# Mutating a minibinder against a bacterial HAD family hydrolase

The target is a bacterial HAD family hydrolase: MTFSKDRIKAILFDYGNTLIEFGPSQIKVQYAALEKELRRMFGYCNSSHLKDIRDRQALAPFTSGFRENDLKSITEELIREIYNIVPKESQINALIQARYKSFVNVVKLSSDVLQLLKRVNKRYRLGLVSNYPCSRSIQHSLMKLGLSDILEAVVISGDVGYVKPHAKPFKAILNLLSLRPKECVYVGDNWLADVQGAKRMGMYSILIEQYTPYESFDPVSGDHNPDATIKNLNELEELLLR

The starting minibinder is: MKKLTKEQKEAFRKIVKEVKEEEKKKRSKSMSEEEHKYKILKAIRKRLEKIVDDWTASHLLNLLIIGL

The predicted pose of the binder on its target:
Amino acid sequence: MTFSKDRIKAILFDYGNTLIEFGPSQIKVQYAALEKELRRMFGYCNSSHLKDIRDRQALAPFTSGFRENDLKSITEELIREIYNIVPKESQINALIQARYKSFVNVVKLSSDVLQLLKRVNKRYRLGLVSNYPCSRSIQHSLMKLGLSDILEAVVISGDVGYVKPHAKPFKAILNLLSLRPKECVYVGDNWLADVQGAKRMGMYSILIEQYTPYESFDPVSGDHNPDATIKNLNELEELLLR
Amino acid sequence: MKKLTKEQKEAFRKIVKEVKEEEKKKRSKSMSEEEHKYKILKAIRKRLEKIVDDWTASHLLNLLIIGL
Repeated sequence: MTFSKDRIKAILFDYGNTLIEFGPSQIKVQYAALEKELRRMFGYCNSSHLKDIRDRQALAPFTSGFRENDLKSITEELIREIYNIVPKESQINALIQARYKSFVNVVKLSSDVLQLLKRVNKRYRLGLVSNYPCSRSIQHSLMKLGLSDILEAVVISGDVGYVKPHAKPFKAILNLLSLRPKECVYVGDNWLADVQGAKRMGMYSILIEQYTPYESFDPVSGDHNPDATIKNLNELEELLLR
Repeated sequence: MKKLTKEQKEAFRKIVKEVKEEEKKKRSKSMSEEEHKYKILKAIRKRLEKIVDDWTASHLLNLLIIGL
């Protein structure tokens, strides 16, 4: 560990694949719900076309200056492309609602992790920075999982308009907490969004591997390294509270 | 979530390198940088489906943005 714990005042977390699992299995369930809703509204769904749009929209922020997707716009685009129509607002809203409900349904938090976060919160202020176009989904899931009362600050890319590693989400959480970067440790699973984003801001960075498909990452030239790597959140508690 | 095997990680790196080189050779003078990046990602996605399941391929594609 390359930082002094005496200086740290806050622990900031990514959400998906850091506090909760949101990988292939969860995304599959979410898109099954979207496909079901599209079939209900239109009688059929070209699953291959839906897959192509899913992949393009997930990557779009990272090829366009880290601007977050506008949820209503990408939902309209999806329906327009698959069905060659201008969708009604009610159809757009129905698909947004299906995505929202499926997200809240698939996210889980074990009681062990919740209690761990409560113990960490006795010494450190806690915050969340999440890349997701729908703020409502994140906020509702935090309430459902018992996290709302222990997270002092929550920043969601859908509200900010930019995704990590862009500086704006990180500046937003620092402003909400009134802290300097060197007073924060950022915990996340994504090499670009979390590690590079936090390190470029001057925060300490912990890479968590619990939900990633591989344990080694080959950085490109000029990359920042995390200050520590952990396999799970229990190792975080060991690092911070020992 | 299942970890990639050593062979899958090596195949992934090879796919990324080969697709980037192939798409560079195909690139028209009028193609925007955004369109070029998208063509690379789409081609990589198609090859990834041969070595991992569809949903894992989508997840890996999200992790690739550092390499572009």

All structures and binding effects here are computed estimates that only experiments could confirm.

## The aromatic contacts

The first mutant combines E23Y and W55F. Binder Glu23, in helix 1, has no steady target contact, while Trp55, in helix 3, lies against the target's Pro24, Ile27, Lys28, Tyr31 and Arg54. The mutant is expected to be a stronger binder and becomes the incumbent. Phe55 keeps these partners except Arg54, and Tyr23 contacts nothing steadily. The smaller ring may fit better, but neither mutation is tested alone.

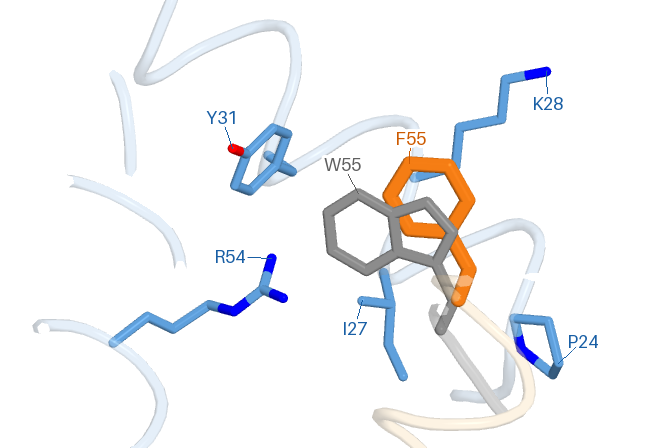
W55F beside target Pro24, Ile27, Lys28, Tyr31 and Arg54, with the old side chain gray, the new one orange and target residues blue. In every panel, a dashed line is a polar contact in that particular model; only those that persist from model to model count as bonds in the text.

Y38A removes a helix 2 ring that hydrogen-bonds to target Asp52 and rests on Arg56 and Leu59. A weaker binder is expected. Ala38 loses these contacts, probably because a methyl group offers neither the reach nor the hydroxyl.

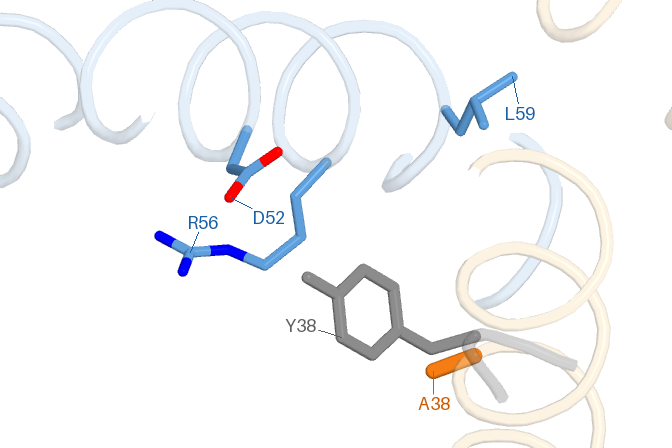
Y38A with target Asp52, Arg56 and Leu59.

Next come F12L and D54K. In helix 1, Phe12 touches target Tyr214 and Phe217; in helix 3, Asp54 forms a salt bridge with target Lys51. This pair is expected to give a weaker binder. No reliable pose emerges, so lost aromatic packing and repulsion between lysines are only possible explanations.

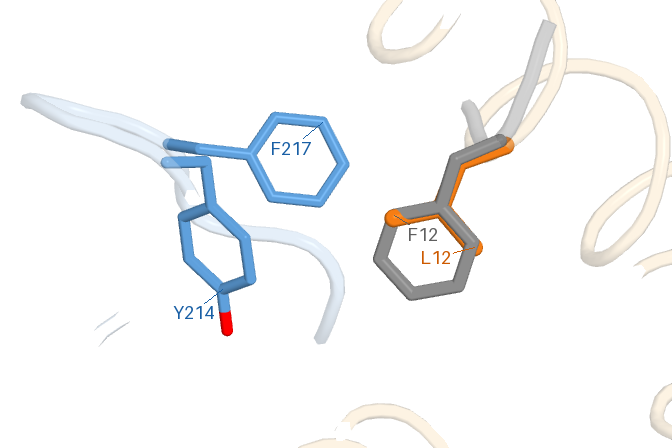
F12L with target Tyr214 and Phe217.

## Side chains along helices 2 and 3

E49S replaces a helix 2 glutamate that pairs with target Lys51 in the starting design but has no steady partner in the incumbent. The expectation is a weaker binder. Ser49 also lacks a partner, so direct contacts explain little, though negative charge near Lys51 may help.

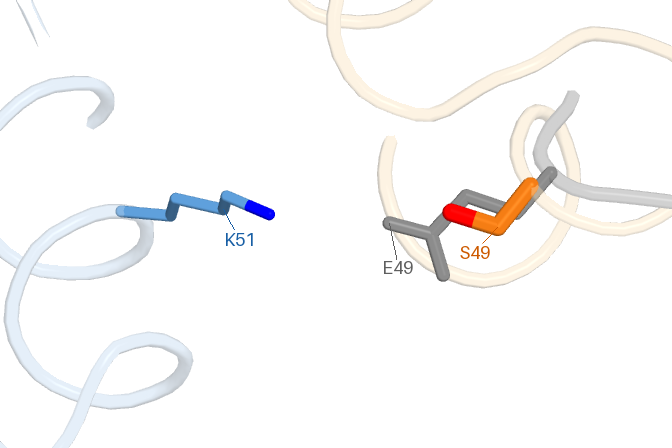
E49S with target Lys51.

L64M alters a helix 3 leucine that sits against target Pro219. The mutant is expected to be a weaker binder. Met64 finds no lasting contact, suggesting that a flexible chain settles here less readily than branched leucine.

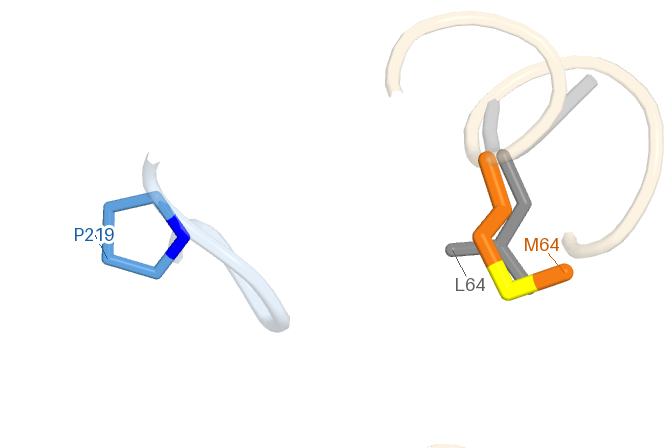
L64M with target Pro219.

L64K puts a charge in place of the same leucine beside Pro219. It too is expected to be a weaker binder than the incumbent. Lys64 touches target Phe217 instead. Both replacements give up Pro219, so leucine's shape may matter as well as its hydrophobicity.

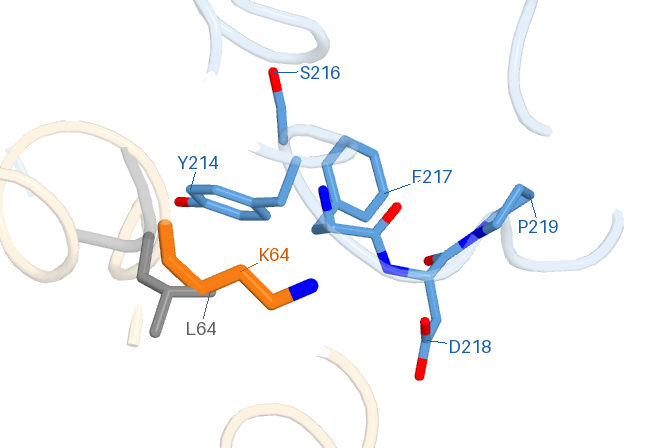
L64K with target Tyr214, Ser216, Phe217, Asp218 and Pro219.

L61I changes a helix 3 leucine with no steady target contact in the incumbent. The result is expected to be a much stronger binder, and it becomes the incumbent, retaining E23Y and W55F. Ile61 only grazes target Asp55, but helix 2 gains contacts: Lys37 with target Leu59, Tyr38 with the backbone of Asp52, and Leu41 with Asp55. Isoleucine, branched closer to the backbone, may therefore act indirectly by changing how the helices sit.

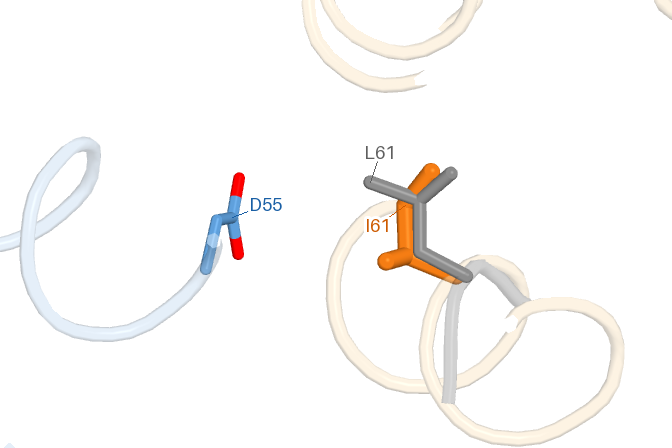
L61I with target Asp55.

## Polar and hydrophobic contacts of helix 3

E18D and H59Q come together. Binder Glu18, in helix 1, has no steady partner, whereas His59 hydrogen-bonds to target Asn17 and nestles against Gly23, Pro24 and Pro213. This mutant is expected to be a much weaker binder. Asp18 stays out of contact, and Gln59 keeps only Pro213. Glutamine probably cannot reproduce the ring's combined packing and hydrogen bonding, although aspartate could also destabilize helix 1.

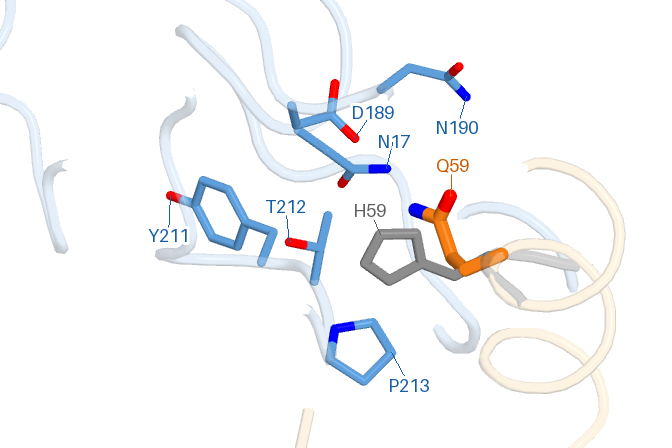
H59Q with target Asn17, Asp189, Asn190 and Pro213, the old binder overlaid on the new pose.

Another mutant joins H59Q, at that same histidine, to I66A. Binder Ile66 lies against target Phe62, Leu192 and Ala193. Again a much weaker binder is expected. The pose shifts, with Gln59 retaining only Pro213 and Ala66 only Leu192. Either loss of packing could contribute.

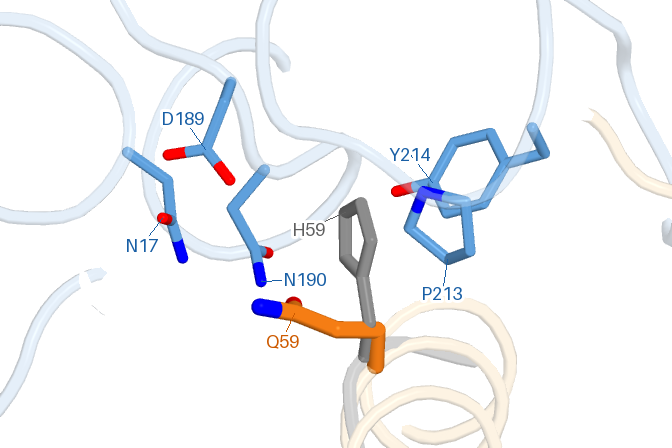
H59Q with target Asn17, Asp189, Asn190, Pro213 and Tyr214, the old binder overlaid on the new pose.

## Helix 2 and the chain ends

K37L replaces a helix 2 lysine lying across target Leu59 and Thr63. On its own, it is expected to make a much weaker binder. Leu37 keeps Leu59 but misses Thr63, and binder Leu41 loses target Asp55. Lysine's longer chain may be needed to span this partly polar surface.

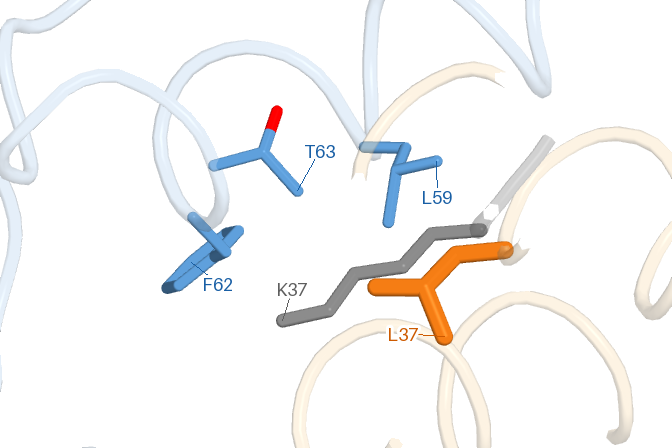
K37L with target Leu59, Phe62 and Thr63.

L4A and E34A trim separate sites. In the binder's N-terminal loop, Leu4 touches target Pro213 and Tyr214 and makes a backbone hydrogen bond with Pro213; in helix 2, Glu34 touches target Thr63. The mutant is expected to be a much weaker binder. Its placement is uncertain. Alanine can still form backbone hydrogen bonds, so lost side-chain packing at either site is a plausible cause.

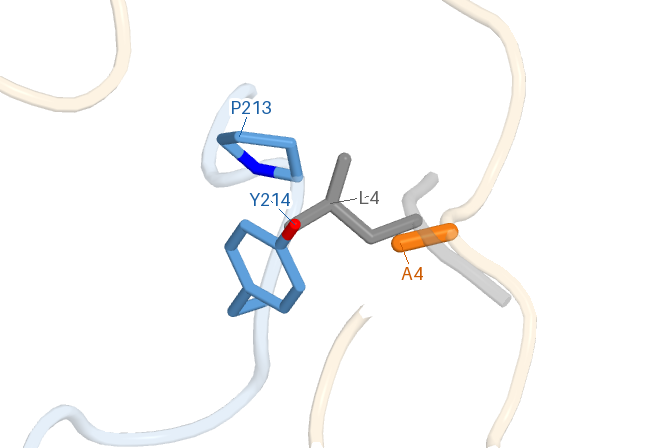
L4A with target Pro213 and Tyr214.

K50E reverses a helix 2 charge with no steady partner, while I66A again shortens the isoleucine against target Phe62, Leu192 and Ala193. Together they are expected to yield a much weaker binder. Glu50 makes no steady contact; Ala66 touches target Trp191 and Leu192 but loses Phe62 and Ala193. Both I66A mutants point to a need for hydrophobic bulk, though neither isolates it.

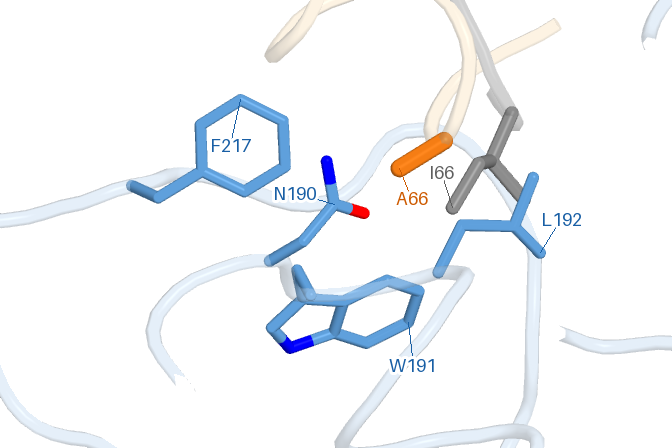
I66A with target Asn190, Trp191, Leu192 and Phe217, the old binder overlaid on the new pose.

## Helix 2 and neighboring position 62

K37L now accompanies N62M. Binder Lys37 spans target Leu59 and Thr63, and Asn62, in helix 3, just brushes target Ile27 and Asn190. A much weaker binder is expected, and no dependable pose is found. K37L is already costly alone, so methionine's role is unclear.

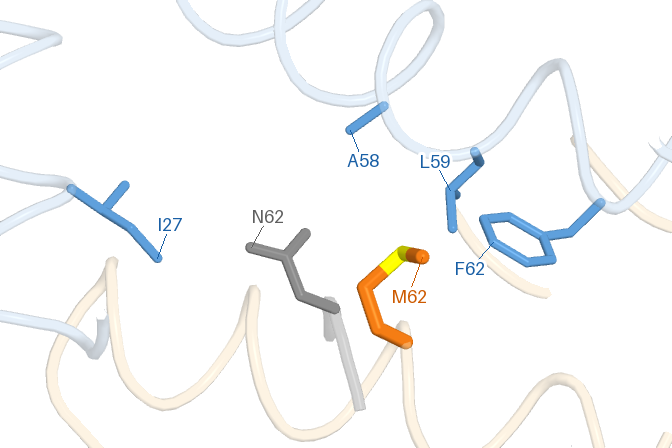
N62M with target Ile27, Ala58, Leu59 and Phe62.

K42M and K50E replace helix 2 lysines that lack steady target contacts. The combination is expected to be a much weaker binder. Met42 skims target Leu59 and Glu50 remains unpartnered, while binder Lys37 loses target Leu59 and Thr63. The reduced positive charge might disturb how helix 2 sits, but the contacts do not settle this.

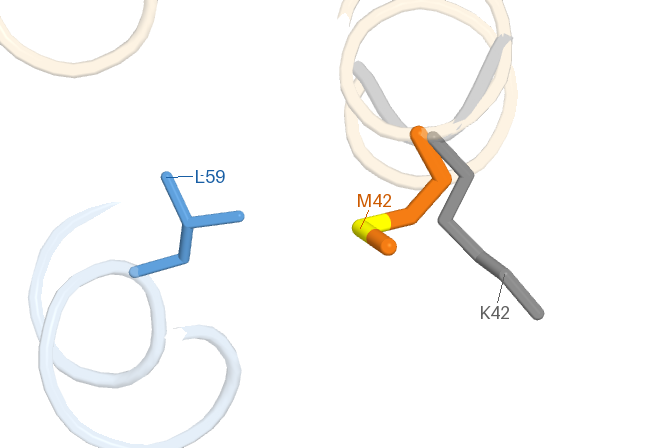
K42M with target Leu59, the old binder overlaid on the new pose.

Y38A is paired with N62M. In this incumbent, Tyr38 hydrogen-bonds to the backbone of target Asp52 and leans on Arg56, while Asn62 lightly touches target Ile27 and Asn190. This mutant is expected to be a much weaker binder. Its pose is unresolved. Losing tyrosine probably contributes, as it did earlier, and methionine may add crowding.

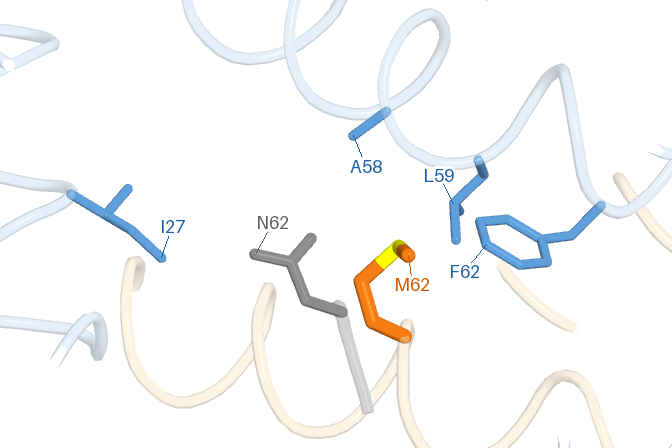
N62M with target Ile27, Ala58, Leu59 and Phe62.

## What the target favors

The best design carries E23Y, W55F and L61I, has a confidently modelled interface, and is expected to be a much stronger binder than the start: MKKLTKEQKEAFRKIVKEVKEEYKKKRSKSMSEEEHKYKILKAIRKRLEKIVDDFTASHLINLLIIGL

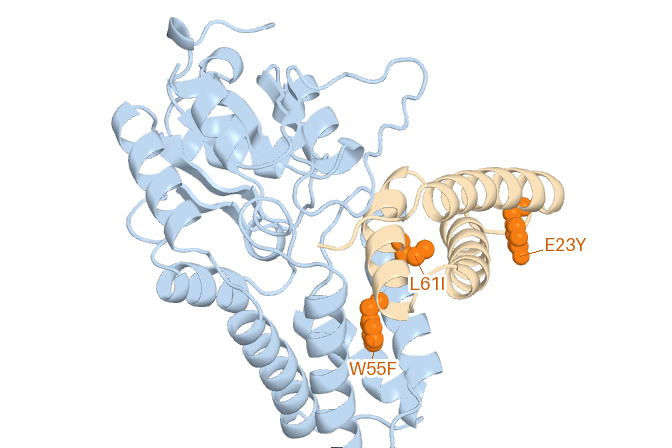
The final complex, with the target pale blue, the binder pale orange and side chains differing from the start as orange spheres.

From single mutations, the predictions favor isoleucine at binder position 61, a long lysine at 37 across target Leu59 and Thr63, and tyrosine at 38 against Asp52 and Arg56. They also favor keeping Glu49 and Leu64.

With less certainty, because the mutations came in pairs, they favor phenylalanine at 55 against target Pro24, Ile27, Lys28 and Tyr31, and histidine at 59 to reach Asn17. Hydrophobic bulk appears useful at 66, against target Phe62 and Leu192, and at 4 and 12, near Tyr214. Asp54 supplies negative charge beside target Lys51.

The predictions discourage trimming packed side chains to alanine, placing positive charge at 54, and replacing helix 2 lysines with hydrophobic or acidic residues, even where those lysines have no steady target contact.